# Reshaping a minibinder against an Aminicenantes M15A peptidase domain protein

Our target is a peptidase M15A C-terminal domain-containing protein from a Candidatus Aminicenantes bacterium, and the sequence we use may be just one domain of it.

Target sequence: MKLKHGVSIAGCNKEILVAKDVAEKLWKTNGQELVITAGTETPAVHKENSRHAYGDALDLRIKYFNVEVQVEVAEKLQAILFTISDRYYVKLHGSHIHVQWK

Starting minibinder, 94 residues: NIVKDFKKIYEKIKKTDNEKEFKKYKKELKKLMKKYRKPIYKIFRMAQDPGLGGKKQKKAAKMQDKILDWLIKLATIVISKEKKYKKLKKKAKQ

The site lies mainly on two helical stretches of the target. One presents V18, V22 and L26 alongside the charged K14, D21 and K25. The other presents E75, K76, I80, T83 and I84, then runs into a loop. The binder meets them with its second and third helices.

Every structure and binding effect we discuss is computed, and none is measured. Each variant is built on the best design so far, which we call the parent sequence, and is compared with it. Changes always refer to the binder.

## D69T

We begin on helix 3, where D69 forms a salt bridge with the target's K25. Replacing it with threonine is predicted to be neutral, and the parent sequence stays. T69 only grazes the lysine, so this exposed ion pair seems to contribute little on its own.

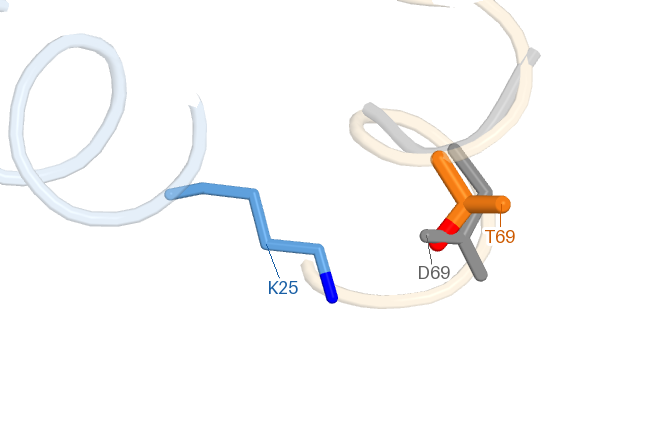
D69T beside the target's K25, with the old side chain in gray, the new one in orange and target residues in blue. These views use one predicted model apiece and draw its polar contacts as dashes; the description keeps to bonds found in a majority of the models.

## Q48I

On helix 2, Q48 rests against the target's V18 and hydrogen-bonds to its D21. Isoleucine here is predicted to be beneficial, and Q48I enters the parent sequence. The hydrogen bond goes, but I48 lies against both V18 and K14. Covering a valine and the hydrocarbon stem of a lysine probably pays better than a polar bond that competes with water.

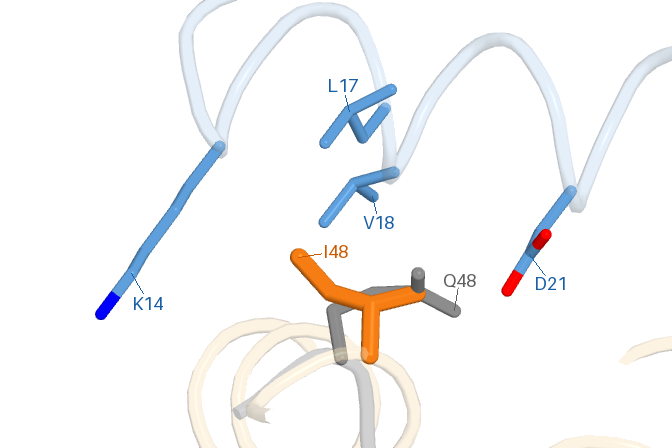
Q48I with the target's K14, L17, V18 and D21.

## L68Q

L68, on helix 3, sits against the target's V22 and K25. A change to glutamine is predicted to be deleterious, so we keep leucine. Q68 reaches the same two residues, which points to chemistry as the difference: an amide is likely a poor partner for a nonpolar surface.

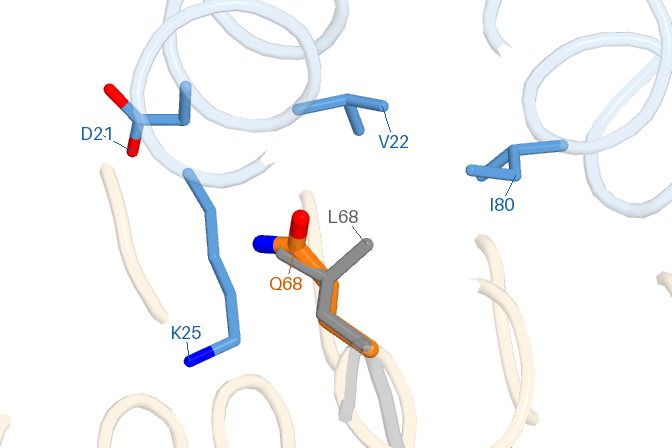
L68Q with the target's D21, V22, K25 and I80.

## F44M, D65E and L68F

F44, on helix 2, spans the target's V18, V22 and I84. On helix 3, D65 pairs with the target's K25, and L68 touches V22 and K25. Changing all three is predicted to be strongly deleterious, and we discard the variant.

E65 keeps the salt bridge. M44 holds only V18, while F68 spreads onto V18 and I84, and the binder's R37 and Y41 each lose a contact. Moving the ring to the other helix may unsettle the fit, though we cannot separate the three effects.

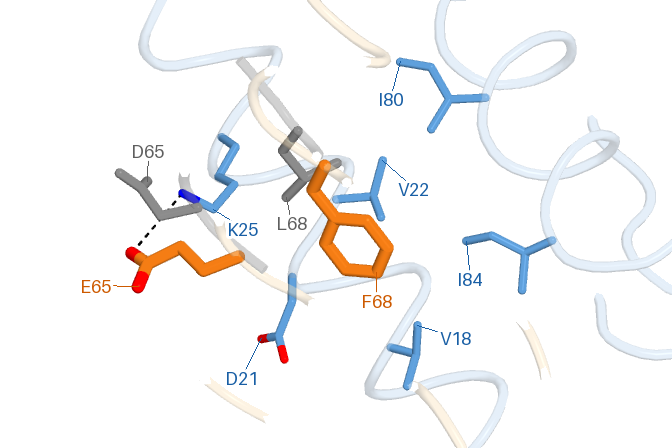
L68F and D65E with the target's V18, D21, V22, K25, I80 and I84.

## R37F

In the parent sequence, R37 on helix 2 hydrogen-bonds to the backbone of the target's F82 and T83 and leans on I84. For phenylalanine, the predicted effect is strongly deleterious, and arginine stays.

The binder shifts its pose. F37 now meets the target's K14, E15, V18 and I84, while the binder's F44 comes away from V22 and I84. A phenyl ring cannot donate those hydrogen bonds, so the change plausibly removes an anchor.

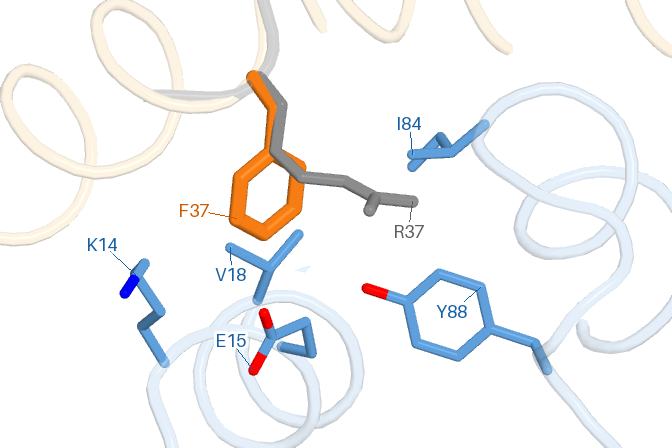
R37F with the target's K14, E15, V18, I84 and Y88, the old binder laid onto the new pose.

## R45L and L71F

R45, on helix 2, touches the target's V18 and like-charged K14 and forms a salt bridge with E15. L71, on helix 3, covers the target's I80 and T83. Together, the changes are predicted to be deleterious, and neither is kept. L45 retains only K14, while F71 keeps both neighbours. The lost salt bridge or the bulkier ring could be responsible.

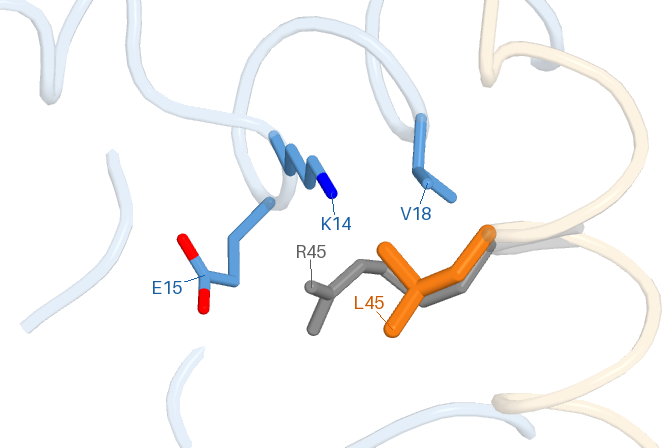
R45L with the target's K14, E15 and V18.

## R45K and A75D

Here R45, the partner of the target's E15, becomes lysine, and A75, on helix 3 against the target's K76, becomes aspartate. This variant is predicted to be strongly deleterious, and we set it aside.

Despite its charge, K45 makes no salt bridge and merely brushes V18. D75 touches K76 without forming an ion pair, and the binder's L71, T76 and I79 each lose a contact. A carboxylate in this close fit may loosen helix 3, but the lysine could share the cost.

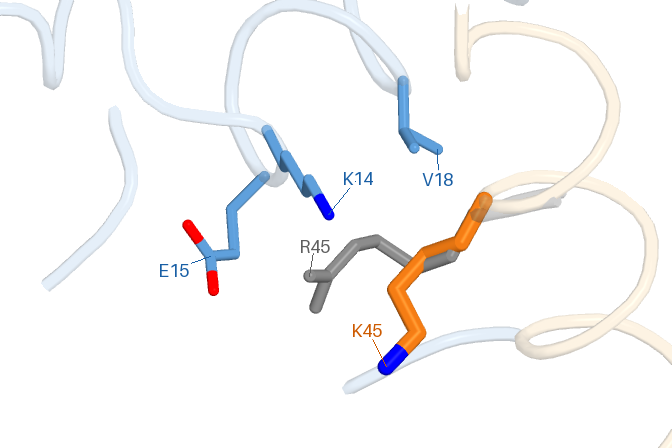
R45K with the target's K14, E15 and V18.

## R37Y

Now tyrosine replaces R37, which bonds to the backbone of the target's F82 and T83. The change is predicted to be strongly deleterious, leaving the parent sequence as it is. Y37 makes only glancing contact with T83 and I84. Its hydroxyl can donate a hydrogen bond, but the rigid ring apparently cannot deliver it to that backbone.

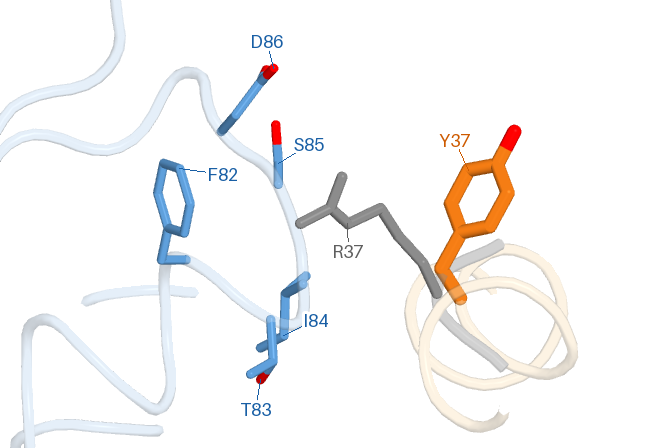
R37Y with the target's F82, T83, I84, S85 and D86.

## K8N and I79Y

K8, on helix 1, has no lasting contact with the target. I79, on helix 3, lies against the target's E75 and K76. The pair is predicted to be beneficial, and we carry both forward.

N8 stays out of the interface, while Y79 lies along the target's E72 and E75. Elsewhere, the binder's Y41 gains the target's W101, I72 gains T29, and A75 gains I80, although the binder's K83 loses a salt bridge. A broad ring across the glutamate stems is the likelier explanation, but no variant isolates it.

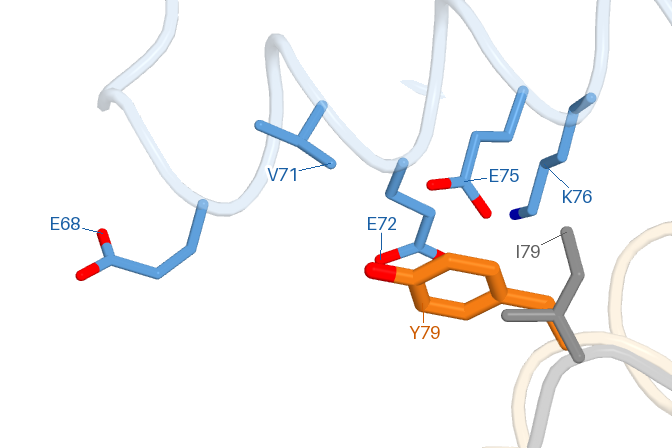
I79Y with the target's E68, V71, E72, E75 and K76.

## D69N, L71F and T76P

These changes all fall on helix 3, where D69 pairs with the target's K25, L71 covers I80 and T83, and T76 hydrogen-bonds to K76. The combination is predicted to be strongly deleterious and is dropped. The binder can no longer be placed reliably on the target. Proline, which interrupts a helix's backbone hydrogen bonds, is the leading suspect.

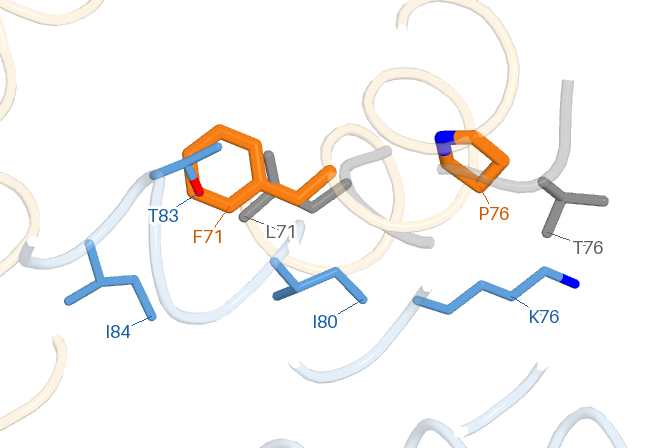
L71F and T76P with the target's K76, I80, T83 and I84.

## M33E and T76V

M33, on helix 2, touches the target's T83, and T76 supplies the hydrogen bond to the target's K76. Changing both is predicted to be deleterious, so we keep neither. E33 gains a hydrogen bond to T83, while V76 stays against the lysine but has no hydroxyl to offer. That loss, or the cost of drawing a glutamate out of water, may outweigh the new bond.

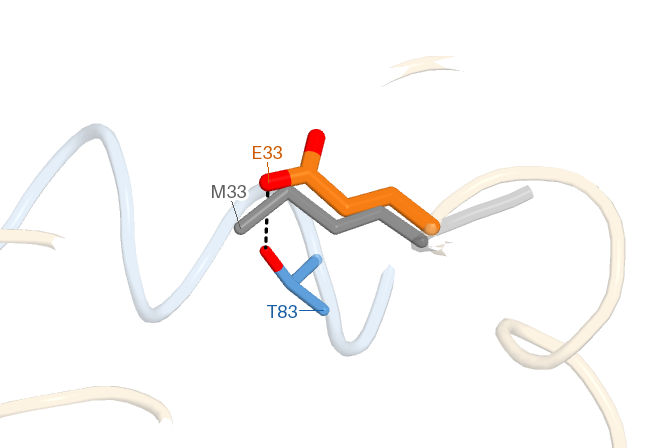
M33E beside the target's T83.

## R37Y and I72A

At this point R37 bonds to the backbone of the target's F82 and touches I84, and I72 on helix 3 covers the target's K25, L26 and T29. The prediction for this pair is strongly deleterious, and we discard it. No trustworthy bound arrangement emerges. R37Y is already costly alone, so we cannot tell how much shrinking I72 adds.

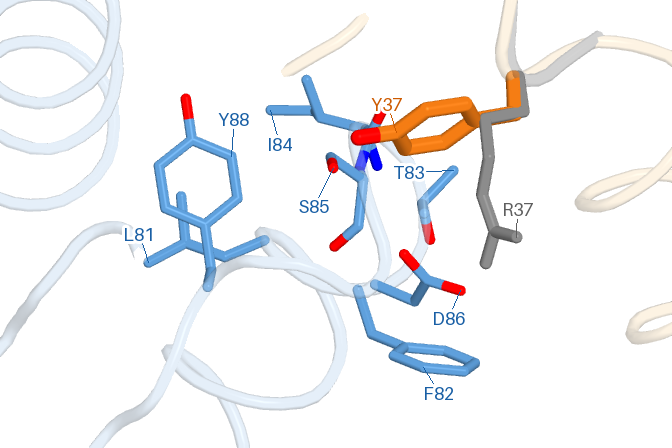
R37Y with the target's L81 through D86 and Y88, the variant laid onto the earlier design's pose.

## M33A, R37Q and Q64R

M33 rests on the target's T83, R37 holds the backbone of F82, and Q64, on helix 3, just reaches the target's D21. This set is predicted to be beneficial, and all three join the parent sequence.

A33 largely withdraws from T83. Q37 keeps the backbone bond and the I84 contact, touches S85 and adds a hydrogen bond to D86. R64 forms a salt bridge with D21, while the binder's D65 loses its own with K25. The binder's I40, Y41 and I48 also gain contacts.

We cannot credit any one change. Still, position 37 evidently does not need a charge, and a flexible hydrogen-bond donor seems to suit it.

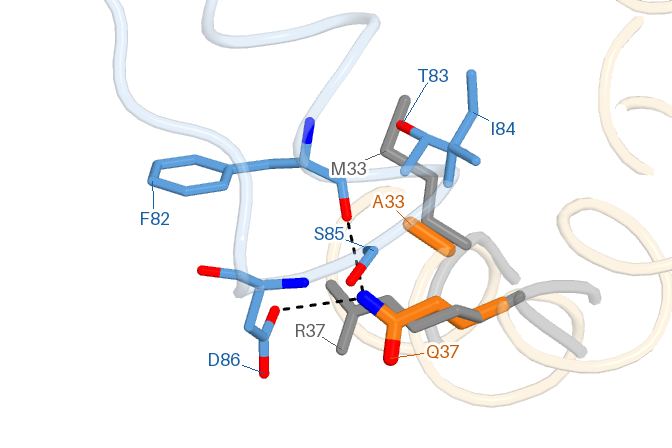
R37Q and M33A with the target's F82, T83, I84, S85 and D86.

## E11K and K62I

Neither E11 on helix 1 nor K62 on helix 3 makes a persistent contact with the target. Changing them is predicted to be neutral, and the parent sequence stands. The new side chains also stay clear of the target, which probably explains the indifference.

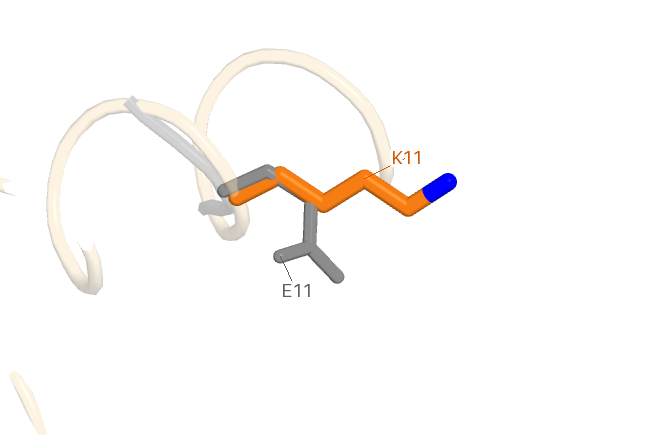
E11K, with no target residue close enough to be drawn.

## D65V, L71M and A75L

Along helix 3, D65 now only skims the target's K25, L71 covers I80 and T83, and A75 sits against K76 and I80. We see a strongly deleterious predicted effect, and keep none of these changes.

V65 leaves the interface, M71 keeps its neighbours, and L75 adds the target's A79. However, the binder's I72 loses L26 and T29, and its T76 no longer rests against K76. The larger residue at 75 may wedge the helix away, although the other changes could contribute.

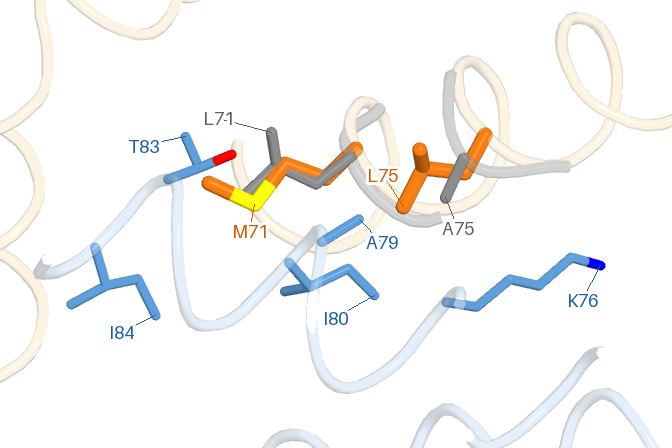
A75L and L71M with the target's K76, A79, I80, T83 and I84.

## F44D

F44 bridges the target's V18, V22 and I84. Aspartate in its place is predicted to be deleterious, so the ring stays. D44 reaches only V18, and the binder's I40, I48 and I72 each lose a contact, though I72 picks up the target's I80. A short, charged side chain probably leaves this hydrophobic patch poorly covered.

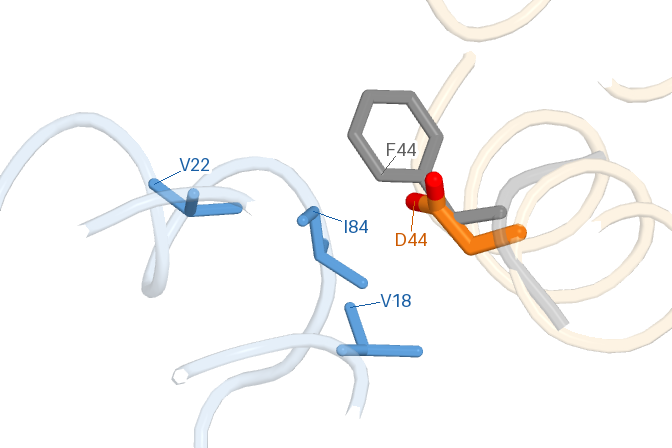
F44D with the target's V18, V22 and I84.

## L68M

L68, against the target's V22 and K25, now becomes methionine. This change is predicted to be neutral, and we retain leucine. M68 keeps both contacts and adds D21. Set beside glutamine, it suggests that nonpolar character matters more here than exact shape, at least at about this size.

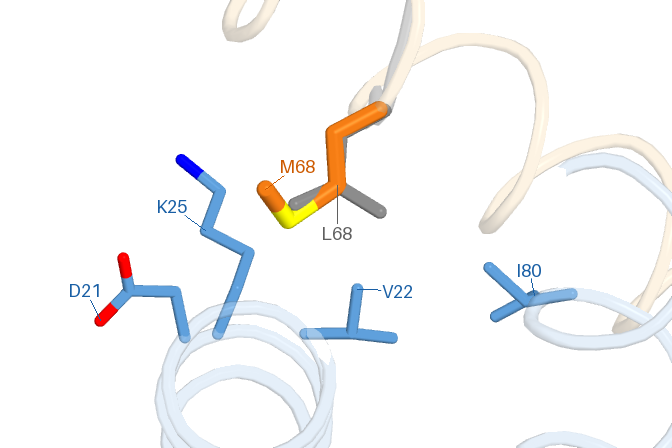
L68M with the target's D21, V22, K25 and I80.

## F6S and L71F

F6, on helix 1, makes slight contact with the target's T83, and L71 covers I80 and T83. The variant is predicted to be deleterious and is not kept. S6 leaves the target, F71 keeps the same partners, and the binder's I72 loses T29, while its K30 and A33 gain F82. These contacts give no clear explanation, and F6 may also support the binder's own fold.

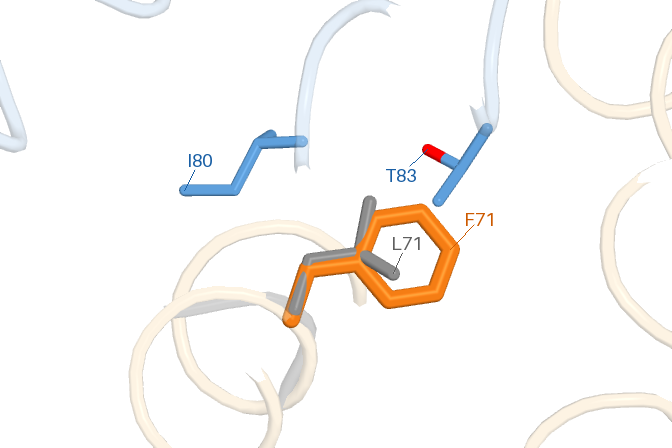
L71F with the target's I80 and T83.

## D65E, L68P and I72W

D65 skims the target's K25, L68 touches V22 and K25, and I72 covers K25, L26 and T29. Together, these changes are predicted to be strongly deleterious, and the parent sequence remains. The binder has no dependable placement. A mid-helix proline or an oversized tryptophan could each disrupt this face.

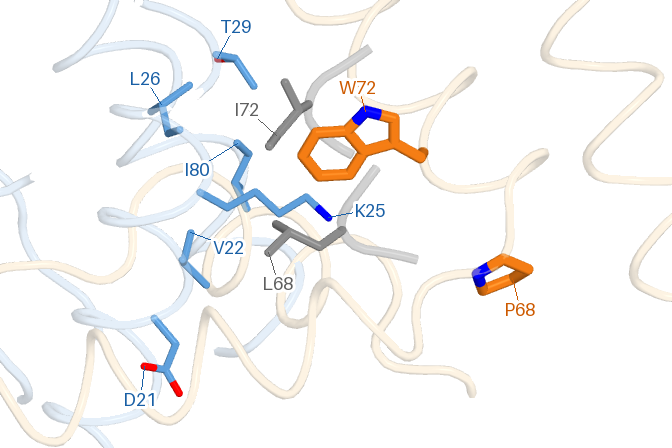
I72W and L68P with the target's D21, V22, K25, L26, T29 and I80, the variant laid onto the earlier design's pose.

## What this target wants from a binder

The best design carries K8N, M33A, R37Q, Q48I, Q64R and I79Y. Its predicted binding is far better than that of the start, and its interface is modelled with confidence.

Best design: NIVKDFKNIYEKIKKTDNEKEFKKYKKELKKLAKKYQKPIYKIFRMAIDPGLGGKKQKKAAKMRDKILDWLIKLATIVYSKEKKYKKLKKKAKQ

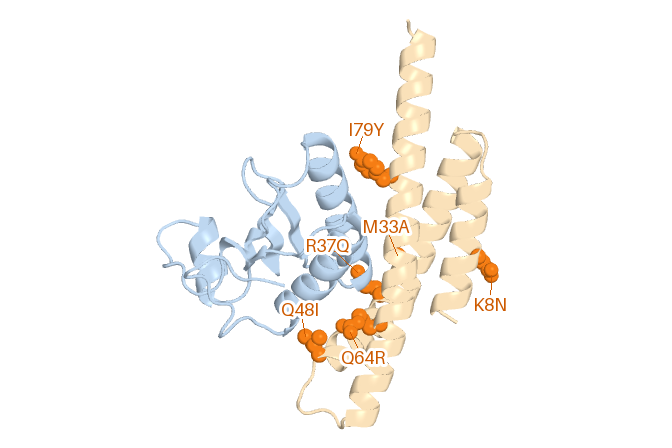
The whole final complex, with the target in pale blue, the binder in pale orange and the side chains that differ from the start as orange spheres.

The predictions favor a nonpolar centre. The binder's F44 spans the target's V18, V22 and I84, with isoleucine at 48 beside it and leucine or methionine at 68. Single changes support these choices. Combined changes suggest, less firmly, keeping the binder's L71 over the target's I80 and T83, I72 over L26 and T29, and a small alanine at 75.

Around that centre, they favor a flexible donor such as glutamine at binder position 37, reaching the backbone of the target's F82. The best design also pairs its R45 with the target's E15, R64 with D21 and T76 with K76, and lays Y79 along E72 and E75, though none of these is tested alone. The salt bridge from the binder's D69 appears dispensable.

The predictions disfavor aromatic rings at 37 and polar or charged side chains at 44 and 68. Proline in helix 3, phenylalanine at 71 and larger residues at 75 appear only alongside other changes, but every variant carrying one is predicted to be deleterious.